# Shaping a minibinder against a Citrobacter rodentium prophage protein

The surface covered by the starting binder ran along a target helix from Y56 to K67, continued into the loop at L68 and P69, and took in both ends of the target chain: M1 to E8, and S88 to H90. It offered nonpolar patches among charged and hydrogen-bonding side chains. The target was a prophage protein from Citrobacter rodentium, possibly a single domain of it, and the binder was a helical protein of 86 residues.

Target sequence: MITPKEAEKRTREIVAEYISVCGCENPNHIRQVLIKLISMASHAIVATNGLDQAIYALHATSDHLRKLPPLYELEITEEGHVRIIGVSRH

Starting binder: DDLEYLKIIRDYLEEALKMGENRGWVIMAQLSEETVKDAFEYAESDDPEVRELAKEVLELFEKVMYSKEDLEEMEREWEEKKRRRR

A model of the two together, with the target as the first chain:
């Protein structure tokens, strides 16, 4: 099984690639395609671990968003495409 | 507030420790290497209460989320960037 550090790296890469292949042109496009991803990943948790685990994960994530600093910033490329980049505070 | 931030992180890590690996992974999805580096910064605070809580947080990270080897690598990276800061 991969480590948490490896999972963080791979997840950043997967999310960035997904946004790119969806052809997102503005922040609203990013929101739309990521809502699809969140919904489908949650249903995969339901199928593998049950509804209560999926609901717990969504509530925990919501709580973390309220209390923890952001993980990403918006970036606009030289070509005018929108994407996300990891925040670095150090 | 530095203490409040560290207490939030500590509480999440302690919850993860009590809940075991599966629930810990859910909570840890929101904590990252940047959080560890925040704790390295706070471990050098002038405030002894902040320093001690930061050290507690780092110990919890090792118990719950990151291997000792990964934490040592993160510390080396943080120290290298700290020396290059202007």
């Amino acid at each position: 099984m991969i480590t948490p550090k490896e999972a963080e790296k791979r997840t950043r890469e997967i999310v960035a690639e997904y946004i790119s292949v969806c052809g997102c042109e503005n922040p609203n496009h990013i929101r739309q395609v990521l809502i699809k991803l969140i919904s489908m990943a949650s249903h995969a948790i339901v199928a593998t671990n049950g509804l209560d685990q999926a609901i717990y994960a969504l509530h925990a994530t919501s709580d973390h968003l309220r209390k923890l600093p952001p993980l990403y910033e918006l970036e606009i490329t030289e070509e005018g495409h929108v994407r996300i980049i990891g925040v670095s505070r150090h | 507030d530095d203490l409040e931030y560290l207490k939030i992180i500590r509480d999440y890590l302690e919850e993860a420790l009590k809940m075991g690996e599966n629930r810990g992974w859910v909570i840890m999805a929101q904590l990252s290497e940047e959080t560890v580096k925040d704790a390295f910064e706070y471990a050098e605070s002038d405030d002894p209460e902040v320093r001690e809580l930061a050290k507690e947080v780092l110990e919890l990270f090792e118990k719950v989320m990151y291997s000792k080897e990964d934490l040592e690598e993160m510390e080396r990276e943080w120290e290298e960037k700290k020396r290059r800061r202007r």

All structures and binding effects were computed rather than measured, and may be mistaken. Each variant was made from, and compared with, the best design so far, called the template. Residues belong to the binder unless assigned to the target.

## Y12N and W25N

Y12, in helix 1, hydrogen-bonded to target D63 and lay against target H64 and L68. W25, in helix 2, covered target M1, T3, P4 and A7. The prediction was that replacing both with asparagine weakened binding.

No reliable bound structure emerged. Small polar amides probably could not replace the broad surfaces of two aromatic rings.

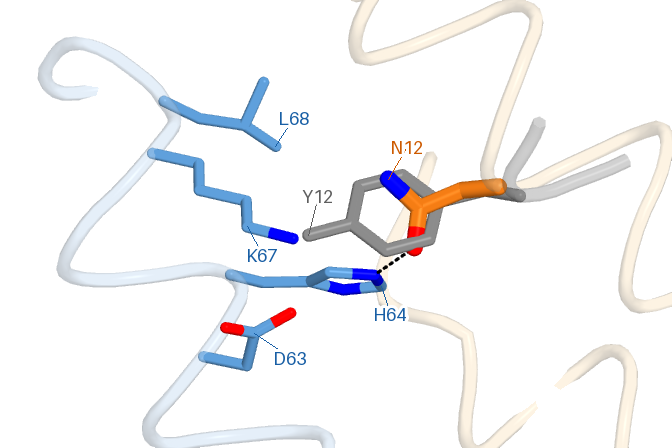
Y12N beside target D63, H64, K67 and L68, with the old side chain gray, the new one orange and target residues blue. The close-ups each come from a single predicted structure, whose polar contacts are dashed; the text follows the consensus of the predictions, so the two can differ.

## T35Y and V36A

In helix 3, T35 grazed target R89, while V36 had no lasting contact. The variant was likely to bind about as well as the template and was not kept.

Y35 hydrogen-bonded to target H64 and the backbone of target P69, and met target L68 and L71. A36 made no steady contact. Losses elsewhere, including part of the W25 patch, may have offset the gains.

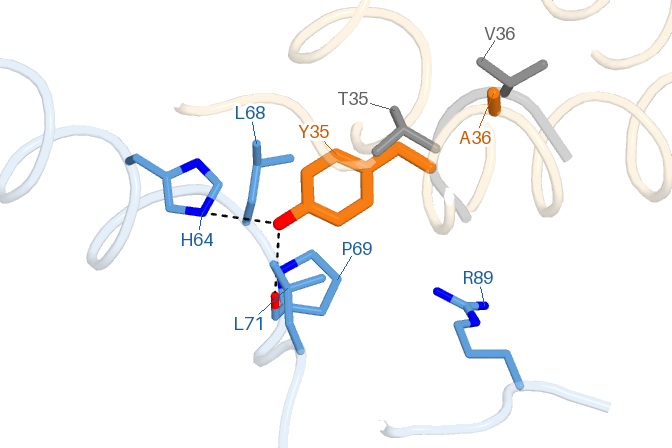
T35Y and V36A with target H64, L68, P69, L71 and R89.

## L31F and Y42D

L31, in the loop before helix 3, only brushed target E8 and L68. Y42, in helix 3, made no steady contact. In predicted binding, the variant was superior, and it became the template.

F31 settled against target H64 and L68, while D42 formed a salt bridge with target R89 and a hydrogen bond with target H90. A larger ring plausibly filled spare room, and a carboxylate suited the basic tail. Either could have supplied the gain.

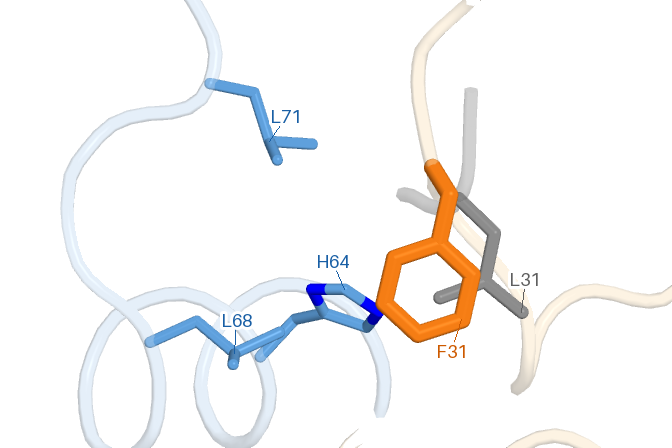
L31F with target H64, L68 and L71.

## T35Y and K81R

T35 now lightly touched target L71, and K81, in helix 5, had no regular partner. The calculations suggested that these mutations greatly weakened binding.

The complex could not be modelled with confidence. Tyrosine had been accommodated at 35 before, casting some suspicion on K81R, but the template had also changed.

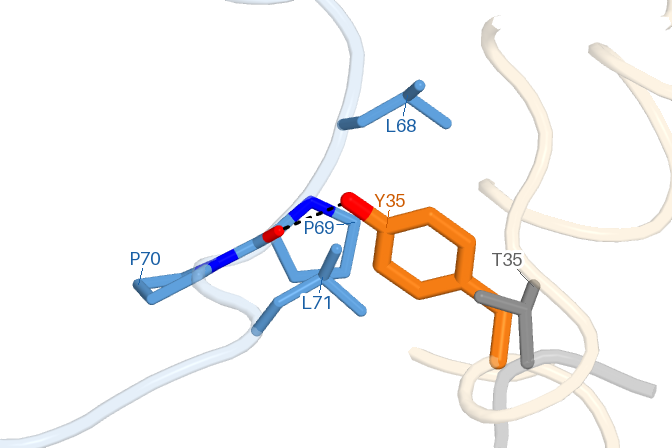
T35Y with target L68, P69, P70 and L71.

## Q30N and E34M

Q30, in helix 2, hydrogen-bonded to target T61 and, through its backbone, to target H64. E34, in helix 3, rested on target G86 and V87. The expected outcome was looser binding than the template's.

M34 extended its contacts to target S88, but N30 lost both hydrogen bonds and merely leaned on target H64. The shorter amide perhaps fell short in this arrangement.

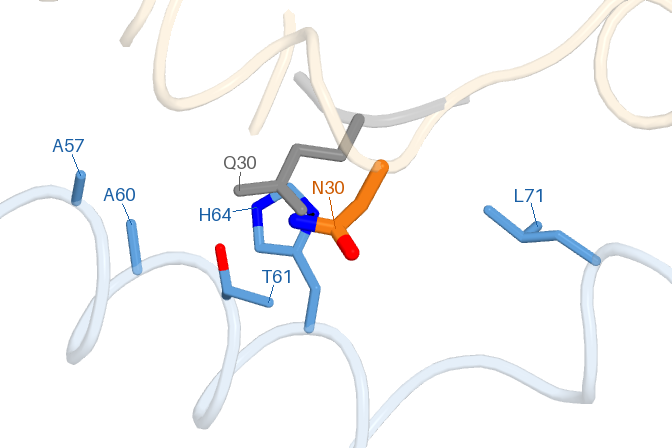
Q30N with target A57, A60, T61, H64 and L71.

## D2T and Y12I

D2, in helix 1, formed a salt bridge with target R89. Y12 hydrogen-bonded to target D63 and lay across target H64, K67 and L68. As a binder, the variant was predicted to be far inferior.

Its placement on the target was uncertain. Threonine lacks the charge, and isoleucine lacks both ring and hydroxyl, so either mutation could have contributed.

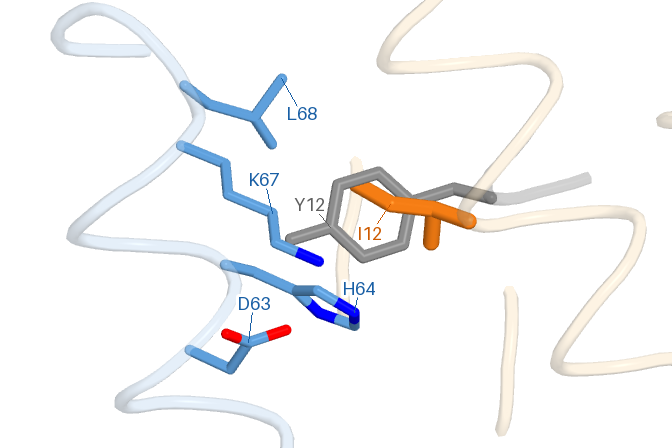
Y12I with target D63, H64, K67 and L68.

## M19N and Q30E

M19, in helix 1, lay against target Y56, and Q30 held its hydrogen bonds to target T61 and H64. The modelling indicated that the pair weakened binding.

N19 scarcely reached target Y56, and E30 touched target H64 without either bond. Glutamate has glutamine's length but cannot donate a side-chain hydrogen bond, which may have mattered.

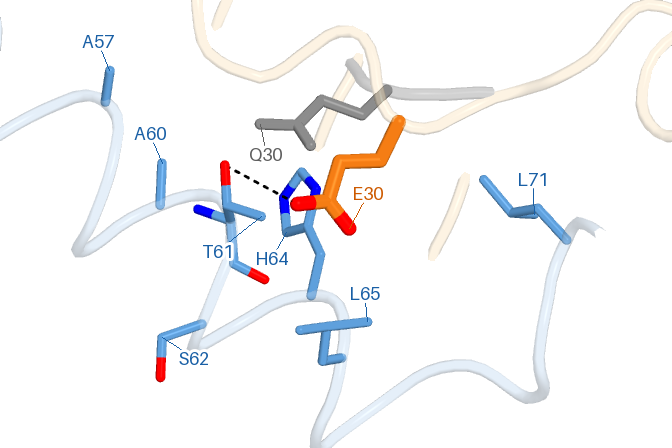
Q30E with target A60, T61, H64 and neighboring residues.

## D38F and E41W

In helix 3, D38 hydrogen-bonded to target S88 and the backbone of target R89, whose side chain also gave it a salt bridge. E41 rested on target H90. Much looser binding was the computed result.

F38 met target L71 and R89, and W41 stayed on target H90, but the polar bonds of position 38 vanished, as did the bond from D42 to target H90. Aromatic bulk seemed a poor substitute for that network.

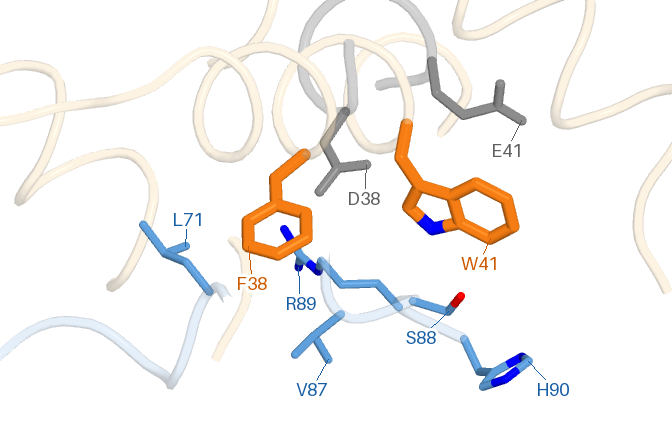
D38F and E41W with target L71, V87, S88, R89 and H90.

## Q30I and F31L

Q30 and F31 both contacted target H64, with Q30 also bonding to target T61 and F31 reaching target L68. In modelled binding, the variant fell far below the template.

No dependable complex was obtained. Losing an amide and a ring together presumably undermined the grip around target H64.

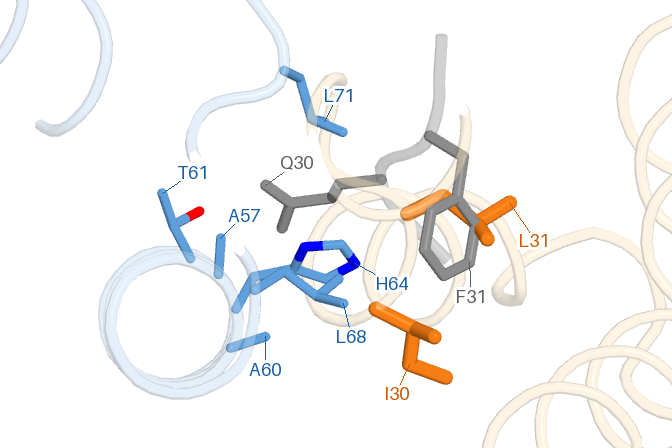
Q30I and F31L, laid onto the template's pose, with target T61, H64, L68 and L71.

## M19I and E77M

M19 contacted target Y56, and E77, in helix 5, formed a salt bridge with target K5. These mutations were predicted to weaken binding sharply.

I19 only skimmed target Y56, and M77 found no steady partner. Isoleucine's shorter reach and the missing negative charge were both plausible causes.

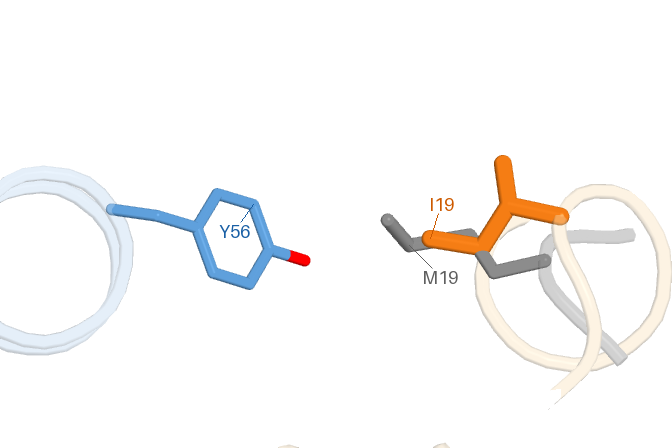
M19I with target Y56.

## T35Y and M74F

T35 made only glancing contact with target L71, while M74, in helix 5, lay against target K5. The variant was likely tighter than the template, according to the prediction, and replaced it.

Y35 hydrogen-bonded to target H64 and pressed on target L71, and F74 kept the contact with target K5. Tyrosine appeared to suit this partly polar site, yet its three variants had fared differently, so the accompanying mutation or the template evidently mattered.

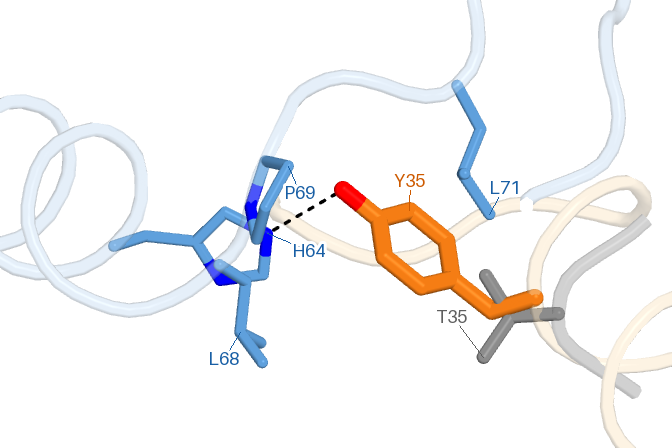
T35Y with target H64, L68, P69 and L71.

## Y12G and F31L

Y12 bonded to target D63 and covered target K67 and L68, while F31 lay on target H64 and L68. Predicted binding was far inferior to the template's.

The model found no trustworthy placement. Two rings had been removed from one patch, and glycine may also have destabilized helix 1.

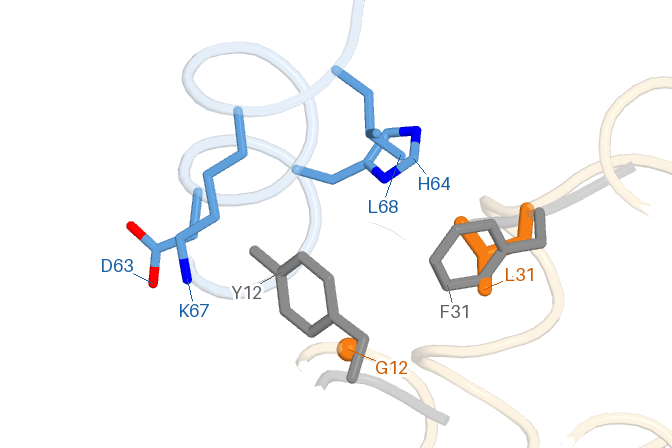
Y12G and F31L with target D63, H64, K67 and L68.

## V26M and E41L

V26, in helix 2, touched target Y56, and E41 touched target H90. The calculations pointed to greatly weakened binding.

L41 retained its contact, but M26 had no steady partner, and nearby M28 lost target P4. The longer side chain may have unseated helix 2, although the lost charge at 41 could also have counted.

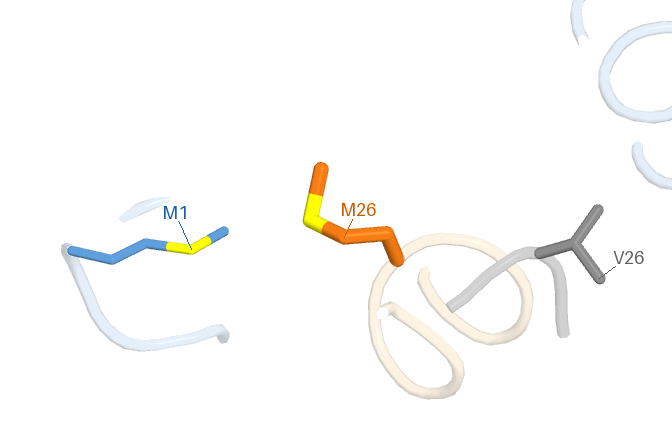
V26M with target M1, the template laid onto the variant's pose.

## Q30N and E34M, with Y35 and F74 present

Q30 still bonded to target T61 and H64. E34 now formed a salt bridge with target R12 and touched target L71, Y72 and G86. The expected outcome was tighter binding, and the variant became the template.

This time N30 kept both hydrogen bonds. M34 gave up the salt bridge but spread over target L71, G86, V87 and S88, a largely nonpolar surface suited to methionine. The same pair had fared worse earlier, so Y35 or F74 had perhaps shifted the interface enough for asparagine to reach.

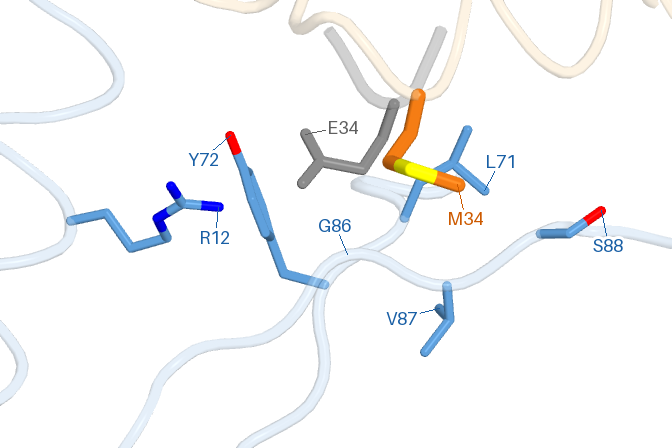
E34M with target R12, L71, Y72, G86, V87 and S88.

## R23P and K81R

Neither R23, in helix 2, nor K81 had a steady target contact. In predicted binding, the variant was far inferior.

P23 brushed target Y56, and R81 brushed target V87 and S88, while I8 lost target K67 and V26 lost target A60. Proline might have distorted the helix, but the contacts hardly explained so large a decline.

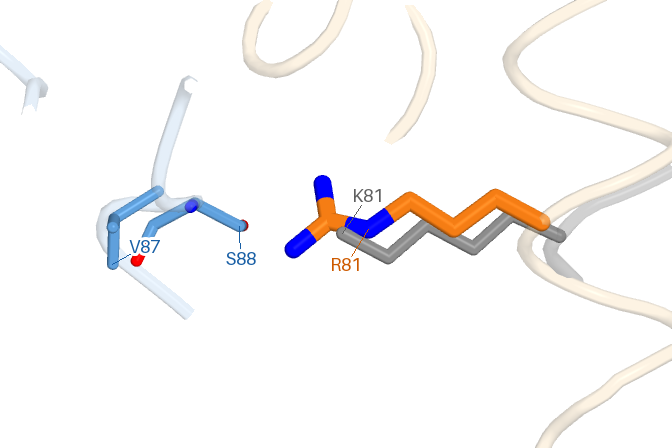
K81R with target V87 and S88.

## W78F and K81R

W78 and K81, both in helix 5, had no lasting contact with the target. The modelling suggested that this pair weakened binding severely.

Neither replacement gained a steady partner, and helix 1 lost some contacts, including that of M19 with target Y56. The cause was unclear, though altered packing within the binder was possible.

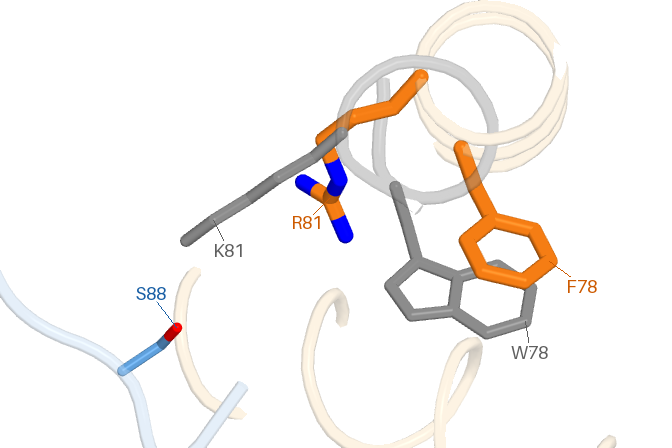
W78F and K81R with target S88.

## The final design

The best design carried L31F, Y42D, T35Y, M74F, Q30N and E34M. It was predicted to bind far better than the starting binder, with a confidently modelled interface.

Final binder: DDLEYLKIIRDYLEEALKMGENRGWVIMANFSEMYVKDAFEDAESDDPEVRELAKEVLELFEKVMYSKEDLEEFEREWEEKKRRRR

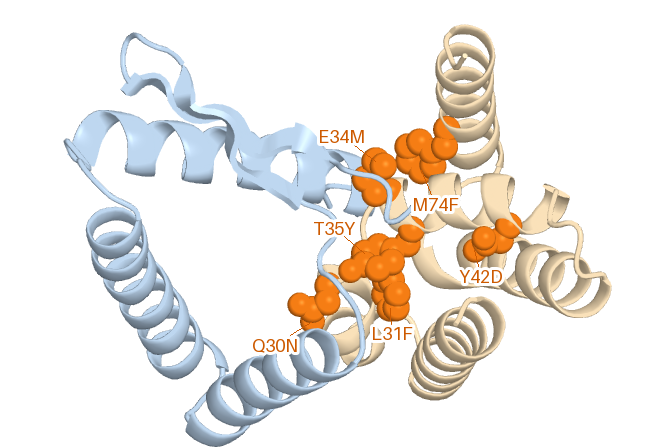
The final complex, with the target pale blue, the binder pale orange and side chains that differ from the start as orange spheres.

## What the target wanted

The predictions favored aromatic residues at binder positions 12, 31 and 35 around target H64 and L68, with tyrosine hydroxyls available for target D63 and H64. Position 30 suited an amide able to reach target T61. Nonpolar M19 and V26 covered target Y56, W25 covered target M1 and P4, and M34 served the surface near target V87 once Y35 and F74 were present. Acidic residues at 2, 38 and 42 suited the target's S88 to H90 tail, while D70, E73 and F74 surrounded target K5.

The predictions disfavored variants that removed the rings at 12, 25 or 31, replaced the acids at 2, 38, 41 or 77, shortened M19, enlarged V26 or put proline at 23. Every variant containing K81R also fared much worse. Because all mutations came in pairs, these preferences remained inferences, and some depended on the surrounding interface.